Biochemist: The target is listed as angiotensin-converting enzyme 2 from Musa, possibly one domain: MGESSSSASYIRTVQHLIEQCLLFRMSKEECMEALAKHADIKSVITSTVWKELEKENGEFFQAYMKEQEEKAMEVEAAQRMQKILTELASKDYDKEE
The starting nanobody is: QVQLQESGGGLVQAGESLRLSCAASGGTFSTKAMGWFRQAPGKEREFVASIILDDGSTYAMDFVKGRFTISRDNSKNTLYLQMNSLKPEDTAVYYCAASKFLTKPLFEKFVNYWGQGTQVTVSS
All structures and binding changes here are computed, and none is confirmed by measurement.

Numbering each chain sequentially, which way does predicted binding move with the nanobody mutations Phe107→Met/Phe110→Lys?

Structural biologist: Both phenylalanines rest on target Leu23, and Phe110 also on Leu22 and Phe60. Predicted binding moves downward. No reliable pose emerges, but lysine may suit that hydrophobic patch poorly.

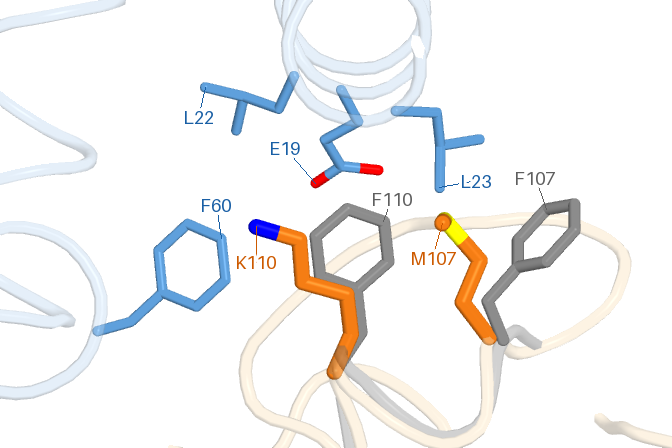
Phe107→Met/Phe110→Lys on the parent's pose, with old side chains gray, new ones orange, and target Leu22, Leu23 and Phe60 blue. Here and below, any dashes link polar atoms that lie close in one sampled model; some don't hold up in repeat predictions, and the text doesn't count them.

Biochemist: True or false: Thr103→Arg/Phe107→Leu/Phe110→Arg is predicted to bind less tightly than the parent, our best design so far.

Structural biologist: Besides those phenylalanines, this replaces Thr103, which touches target Glu19 and hydrogen-bonds to it through the backbone. True, predicted binding is weaker. The placement is uncertain; charge at 110 is again a suspect.

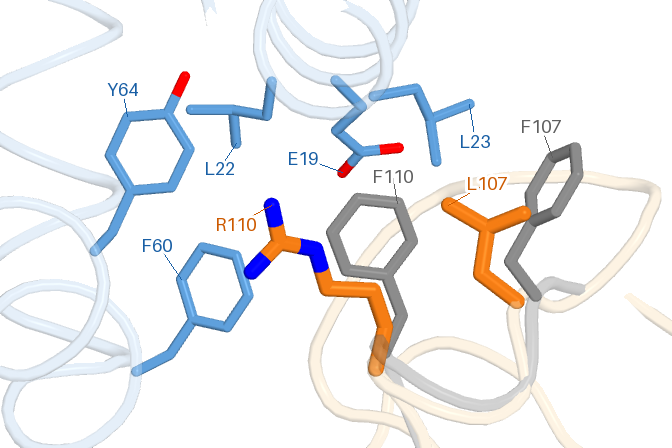
Phe107→Leu/Phe110→Arg on the parent's pose, near target Leu23 and Phe60.

Biochemist: Before I order Ile52→Val/Leu102→Tyr/Thr103→Ser, is it expected to hurt binding?

Structural biologist: Ile52 has no steady partner, Leu102 lies against target Arg12 and Gln15, and Thr103 against Glu19. No, it's predicted to be neutral, so the parent stays. Tyr102 keeps leucine's partners, and Ser103 adds a hydrogen bond to Glu19. Both backbones still bond to Glu19, perhaps explaining the tolerance.

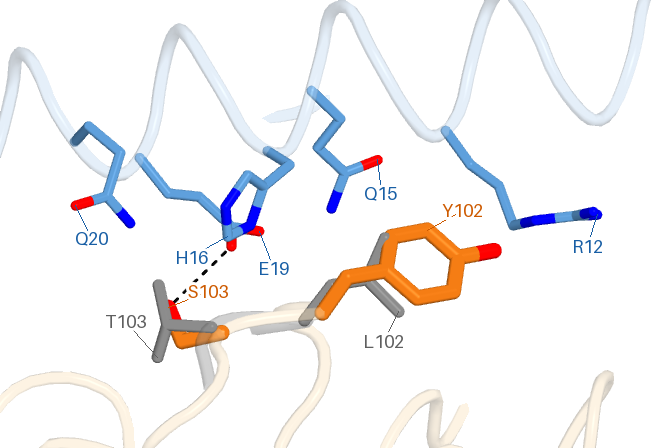
Leu102→Tyr/Thr103→Ser beside target Arg12, Gln15 and Glu19.

Biochemist: Where does modelled binding go with Ser30→Asn/Thr103→Ser/Asn112→Leu?

Structural biologist: Ser30 grazes target Glu56, Thr103 holds Glu19, and Asn112 brushes Asn57. Downward, in the prediction, with no dependable pose. Ser103 is tolerated in the previous candidate, so suspicion falls on the other two.

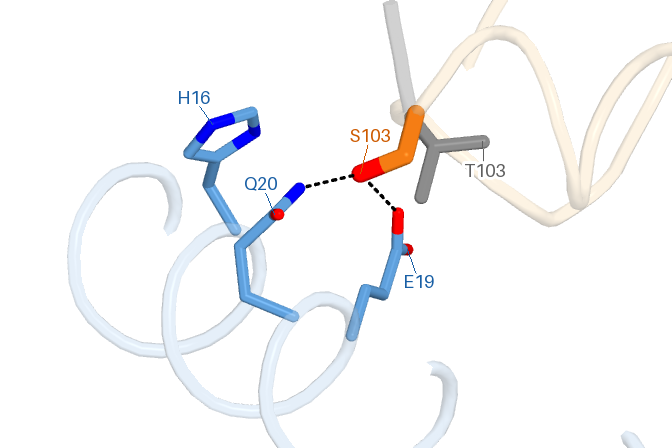
Thr103→Ser beside target His16, Glu19 and Gln20.

Biochemist: True or false: Lys109→Arg/Phe110→Leu weakens predicted binding.

Structural biologist: Lys109 skims target Leu22, Leu23 and Phe60, where Phe110 sits. True, computed binding weakens. Without a trustworthy structure, the cause stays open.

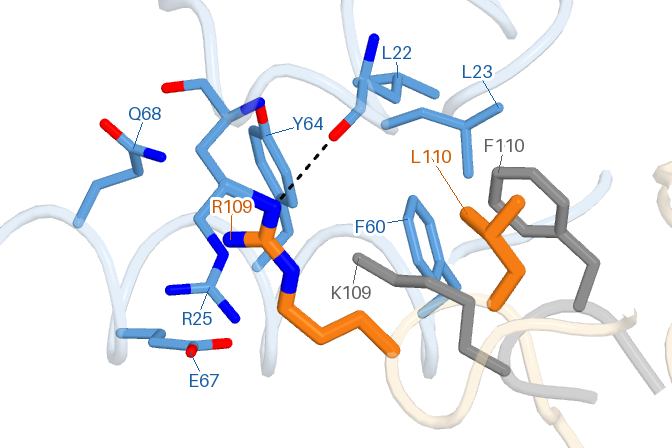
Lys109→Arg/Phe110→Leu near target Leu23, Phe60 and Glu67.

Biochemist: Is Thr31→Leu/Thr103→Gly/Lys109→Arg expected to hurt?

Structural biologist: Thr31 has no stable contact, Thr103 holds target Glu19, and Lys109 skims the hydrophobic patch. No, it's predicted to help, and this becomes the parent. Arg109 meets target Phe60 and forms a salt bridge with Glu67, despite nearby Arg25. Gly103 retains the backbone bond, and binder Leu102 and Lys104 gain target His16. The bridge may contribute, though Arg109 also appears in the previous, lower-ranked candidate.

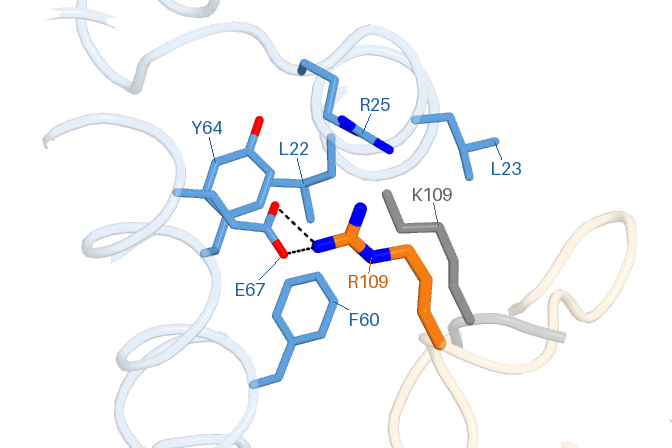
Lys109→Arg among target Arg25, Phe60 and Glu67.

Biochemist: Which direction with Leu102→Tyr/Lys104→Leu/Arg109→Gly?

Structural biologist: Leu102 and Lys104 share target His16, while Arg109 pairs with Glu67. Steeply downward, by prediction. No pose is convincing, but glycine cannot supply that salt bridge, which may matter.

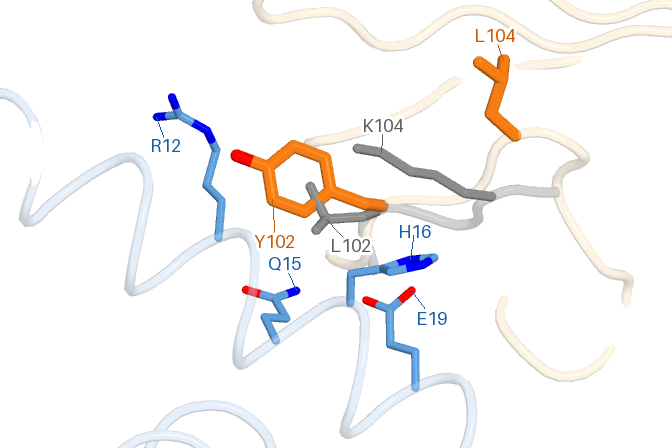
Leu102→Tyr/Lys104→Leu on the parent's pose, near target Arg12 and His16.

Biochemist: True or false: Lys32→Glu/Lys100→Gln/Leu102→His is expected to bind less tightly.

Structural biologist: Lys32 touches target Gln15, Lys100 bonds to Glu56's backbone, and Leu102 spans Arg12, Gln15 and His16. True, by a wide predicted margin. With the geometry unresolved, I can't single out one mutation.

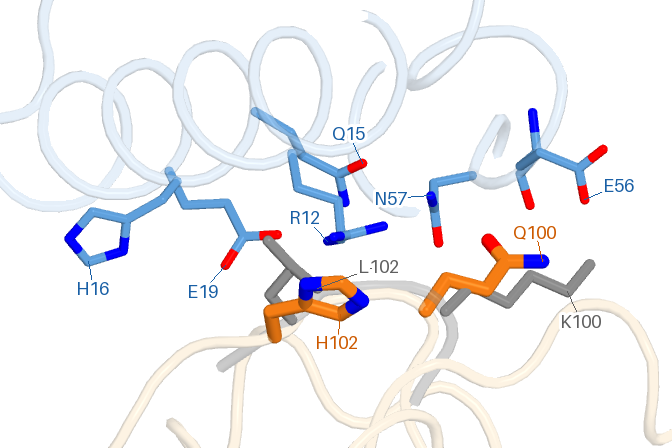
Lys100→Gln/Leu102→His on the parent's pose, near target Gln15 and Glu56.

Biochemist: Before I order Ser30→Glu/Phe101→Trp/Arg109→Asn, does predicted binding suffer?

Structural biologist: Ser30 grazes target Glu56, Arg109 bridges to Glu67, and Phe101 nestles among Glu19, Leu53, Asn57, Phe60 and Phe61. Yes, modelled binding suffers badly. No clear pose results; tryptophan may be too bulky, or losing arginine may be enough.

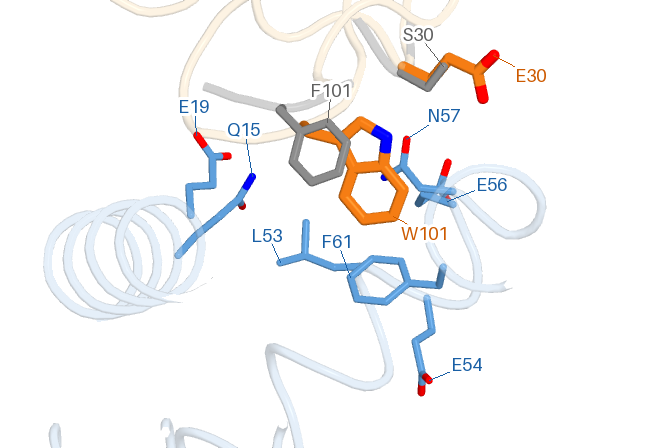
Ser30→Glu/Phe101→Trp on the parent's pose, near target Leu53, Glu56 and Phe61.

Biochemist: How does computed binding shift with Ser30→Ala/Phe101→Asp/Phe110→Tyr?

Structural biologist: Ser30 is peripheral, while both phenylalanines contact target Glu19 and Phe60. Predicted binding falls sharply, leaving no settled arrangement. Aspartate probably fares poorly in a largely hydrophobic pocket beside a glutamate.

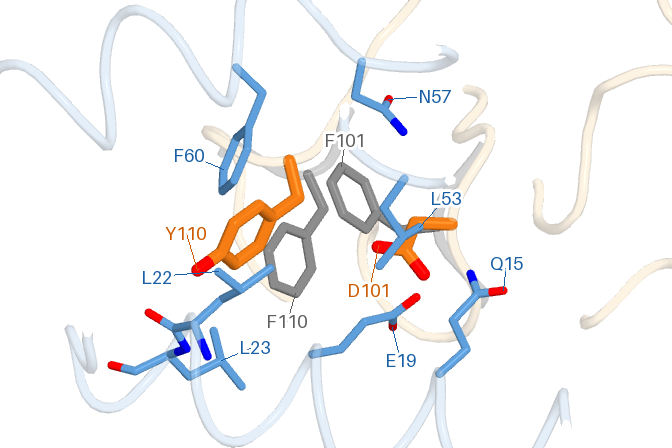
Phe101→Asp/Phe110→Tyr on the parent's pose, near target Glu19 and Phe60.

Biochemist: True or false: Phe110→Leu/Asn112→Gln loosens modelled binding.

Structural biologist: Phe110 covers target Glu19 and the hydrophobic patch; Asn112 now hydrogen-bonds to Asn57. True, the computed loss is large. Both changes are chemically modest, and there is no credible pose to explain it.

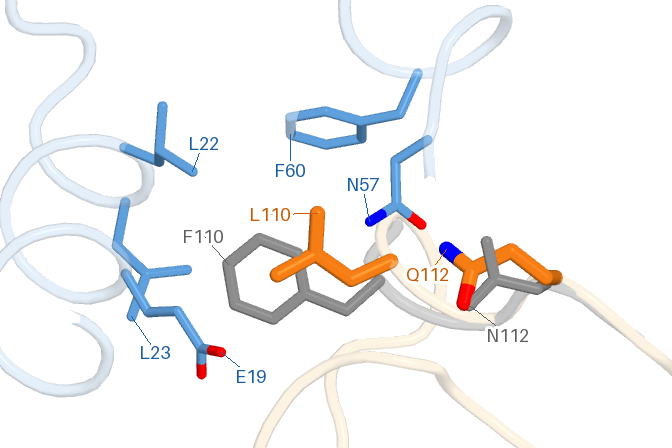
Phe110→Leu/Asn112→Gln on the parent's pose, near target Leu23 and Asn57.

Biochemist: Is Lys104→His/Arg109→Val expected to do harm?

Structural biologist: Lys104 leans on target His16, and Arg109 reaches Phe60 and Glu67. Yes, severe harm is predicted. The placement is unclear, but short, uncharged valine presumably cannot replace arginine.

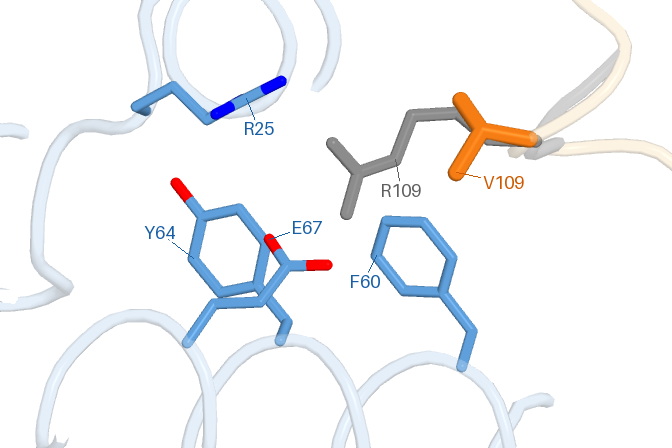
Arg109→Val on the parent's pose, near target Phe60 and Glu67.

Biochemist: Which way with Lys100→Arg/Phe101→Asp/Phe110→Tyr?

Structural biologist: Lys100 holds target Glu56, and the phenylalanines share Phe60. Far downward, as modelled, with no firm placement. Asp101 is again my suspect, though it is never separated from Tyr110.

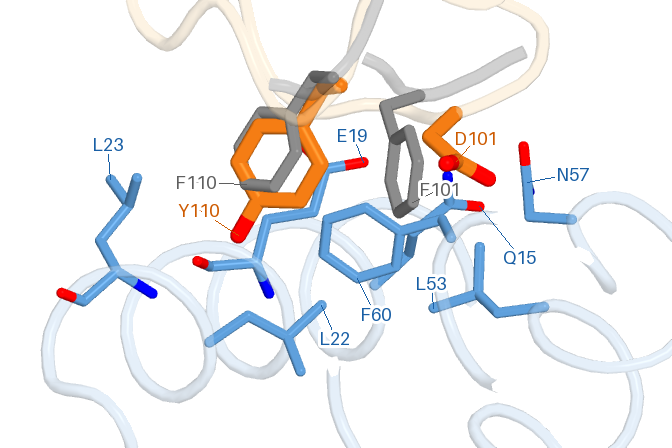
Phe101→Asp/Phe110→Tyr on the parent's pose, near target Leu53 and Phe60.

Biochemist: True or false: Asp54→Glu/Gly103→Ser/Phe107→Lys is predicted to bind less tightly than the parent.

Structural biologist: Asp54 hardly reaches target Arg12, Gly103 bonds to Glu19, and Phe107 touches Leu23. False; predicted binding is roughly equal, and the parent stays. Glu54 forms a salt bridge with Arg12, while Ser103 and Lys107 keep the old partners. Packing lost elsewhere, at target Gln15, His16 and Glu56, may offset the gain.

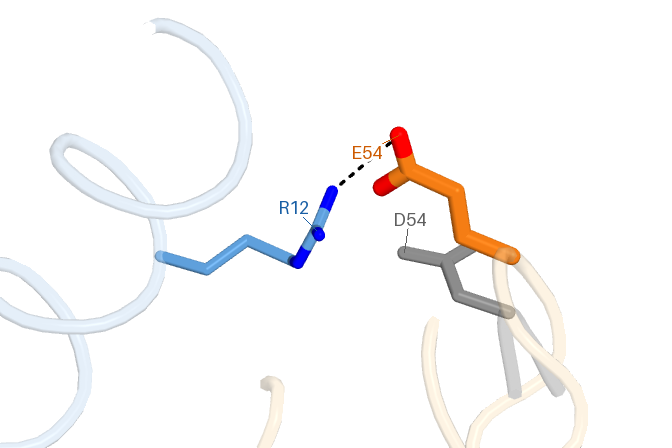
Asp54→Glu beside target Arg12.

Biochemist: Before I order Ser30→Arg/Leu102→Asn/Phe107→Asp, is it predicted to hurt?

Structural biologist: Ser30 brushes target Glu56, Leu102 lines the Arg12 helix, and Phe107 meets Leu23. Yes, expected binding drops heavily. The pose is indeterminate, but trading hydrophobic side chains for small polar ones plausibly costs packing.

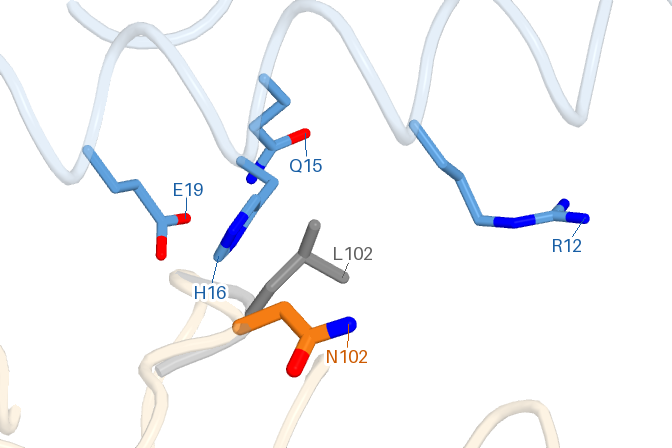
Leu102→Asn on the parent's pose, near target Arg12, Gln15 and His16.

Biochemist: Where does Gly103→Ser/Arg109→Leu take computed binding?

Structural biologist: Gly103 bonds to target Glu19, and Arg109 to Glu67. Sharply downward, in the prediction, with no reliable structure. Since serine at 103 is tolerated elsewhere, losing arginine is the likelier cause.

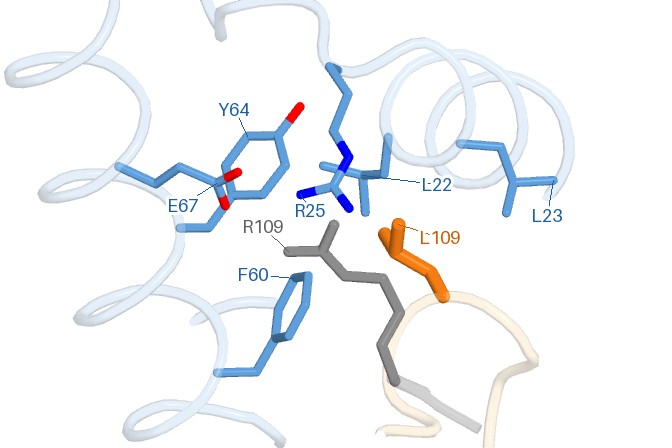
Arg109→Leu near target Arg25, Phe60 and Glu67.

Biochemist: True or false: Lys32→Arg/Lys104→Glu/Phe110→Leu weakens modelled binding.

Structural biologist: Lys32 contacts target Gln15, Lys104 touches His16, and Phe110 covers the hydrophobic patch. False; it's predicted to bind more tightly and becomes the parent. Binder Glu104 and Asp55 form salt bridges with target Arg12. Leu110 keeps Glu19, Leu23 and Phe60, while Arg32 only grazes Gln15. The charge reversal plausibly helps, especially as Leu110 appears earlier only in lower-ranked candidates, but nothing isolates it.

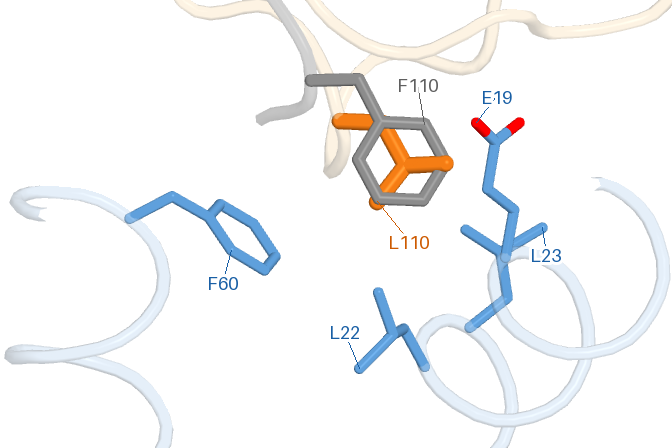
Phe110→Leu against target Glu19, Leu22, Leu23 and Phe60.

Biochemist: Would Ile52→Tyr/Asn112→Gln hurt predicted binding?

Structural biologist: Ile52 just reaches target Arg12, and Asn112 hydrogen-bonds to Asn57. No, computed binding improves, and both are kept. Tyr52 has no steady contact, and Gln112 preserves the bond. Binder Phe101 regains target Leu53, and Leu102 adds packing with His16 and Glu19, although other contacts, including binder Asp55's bridge, disappear. The loop may seat better, but Gln112 with Leu110 fares badly earlier, so context seems to matter.

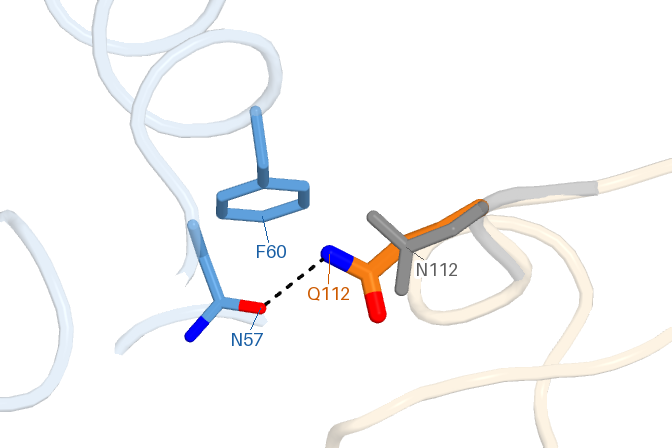
Asn112→Gln beside target Asn57 and Phe60.

Biochemist: Which design comes out best?

Structural biologist: That one, predicted to bind far better than the start. It carries Thr31→Leu/Lys32→Arg/Ile52→Tyr/Thr103→Gly/Lys104→Glu/Lys109→Arg/Phe110→Leu/Asn112→Gln, giving: QVQLQESGGGLVQAGESLRLSCAASGGTFSLRAMGWFRQAPGKEREFVASIYLDDGSTYAMDFVKGRFTISRDNSKNTLYLQMNSLKPEDTAVYYCAASKFLGEPLFERLVQYWGQGTQVTVSS

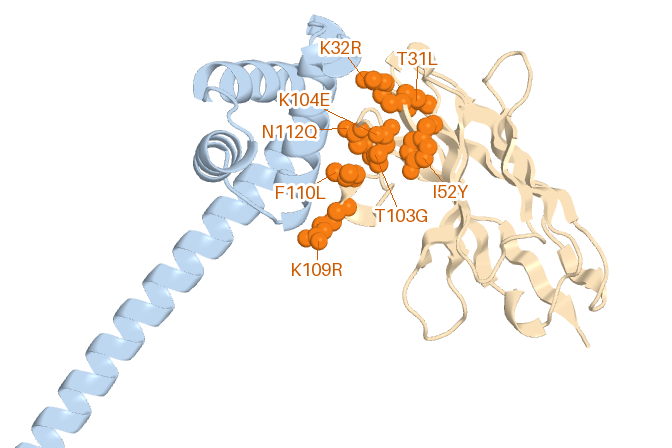
The final complex, with the target pale blue, the binder pale orange and mutated side chains as orange spheres.

Biochemist: What does this target want from a binder?

Structural biologist: The predictions favor an interface carried by CDR3. They keep Phe101 in the pocket around target Leu53, Phe60 and Phe61, a sizeable hydrophobic residue at 102 along the Arg12 helix, and backbone bonds from 102 and 103 to target Glu19. Binder positions 107 and 110 supply nonpolar surface for target Leu23.

Around that core, they favor acidic residues at 54 and 104 facing target Arg12, an amide at 112 for target Asn57, and arginine at 109, although its Glu67 bridge gives way to packing on target Leu23 and Arg25 in the final model. They disfavor replacing Phe101 or Arg109, putting asparagine or histidine at 102, and placing positive charge at 110. Because the mutations come in groups, each preference remains an inference.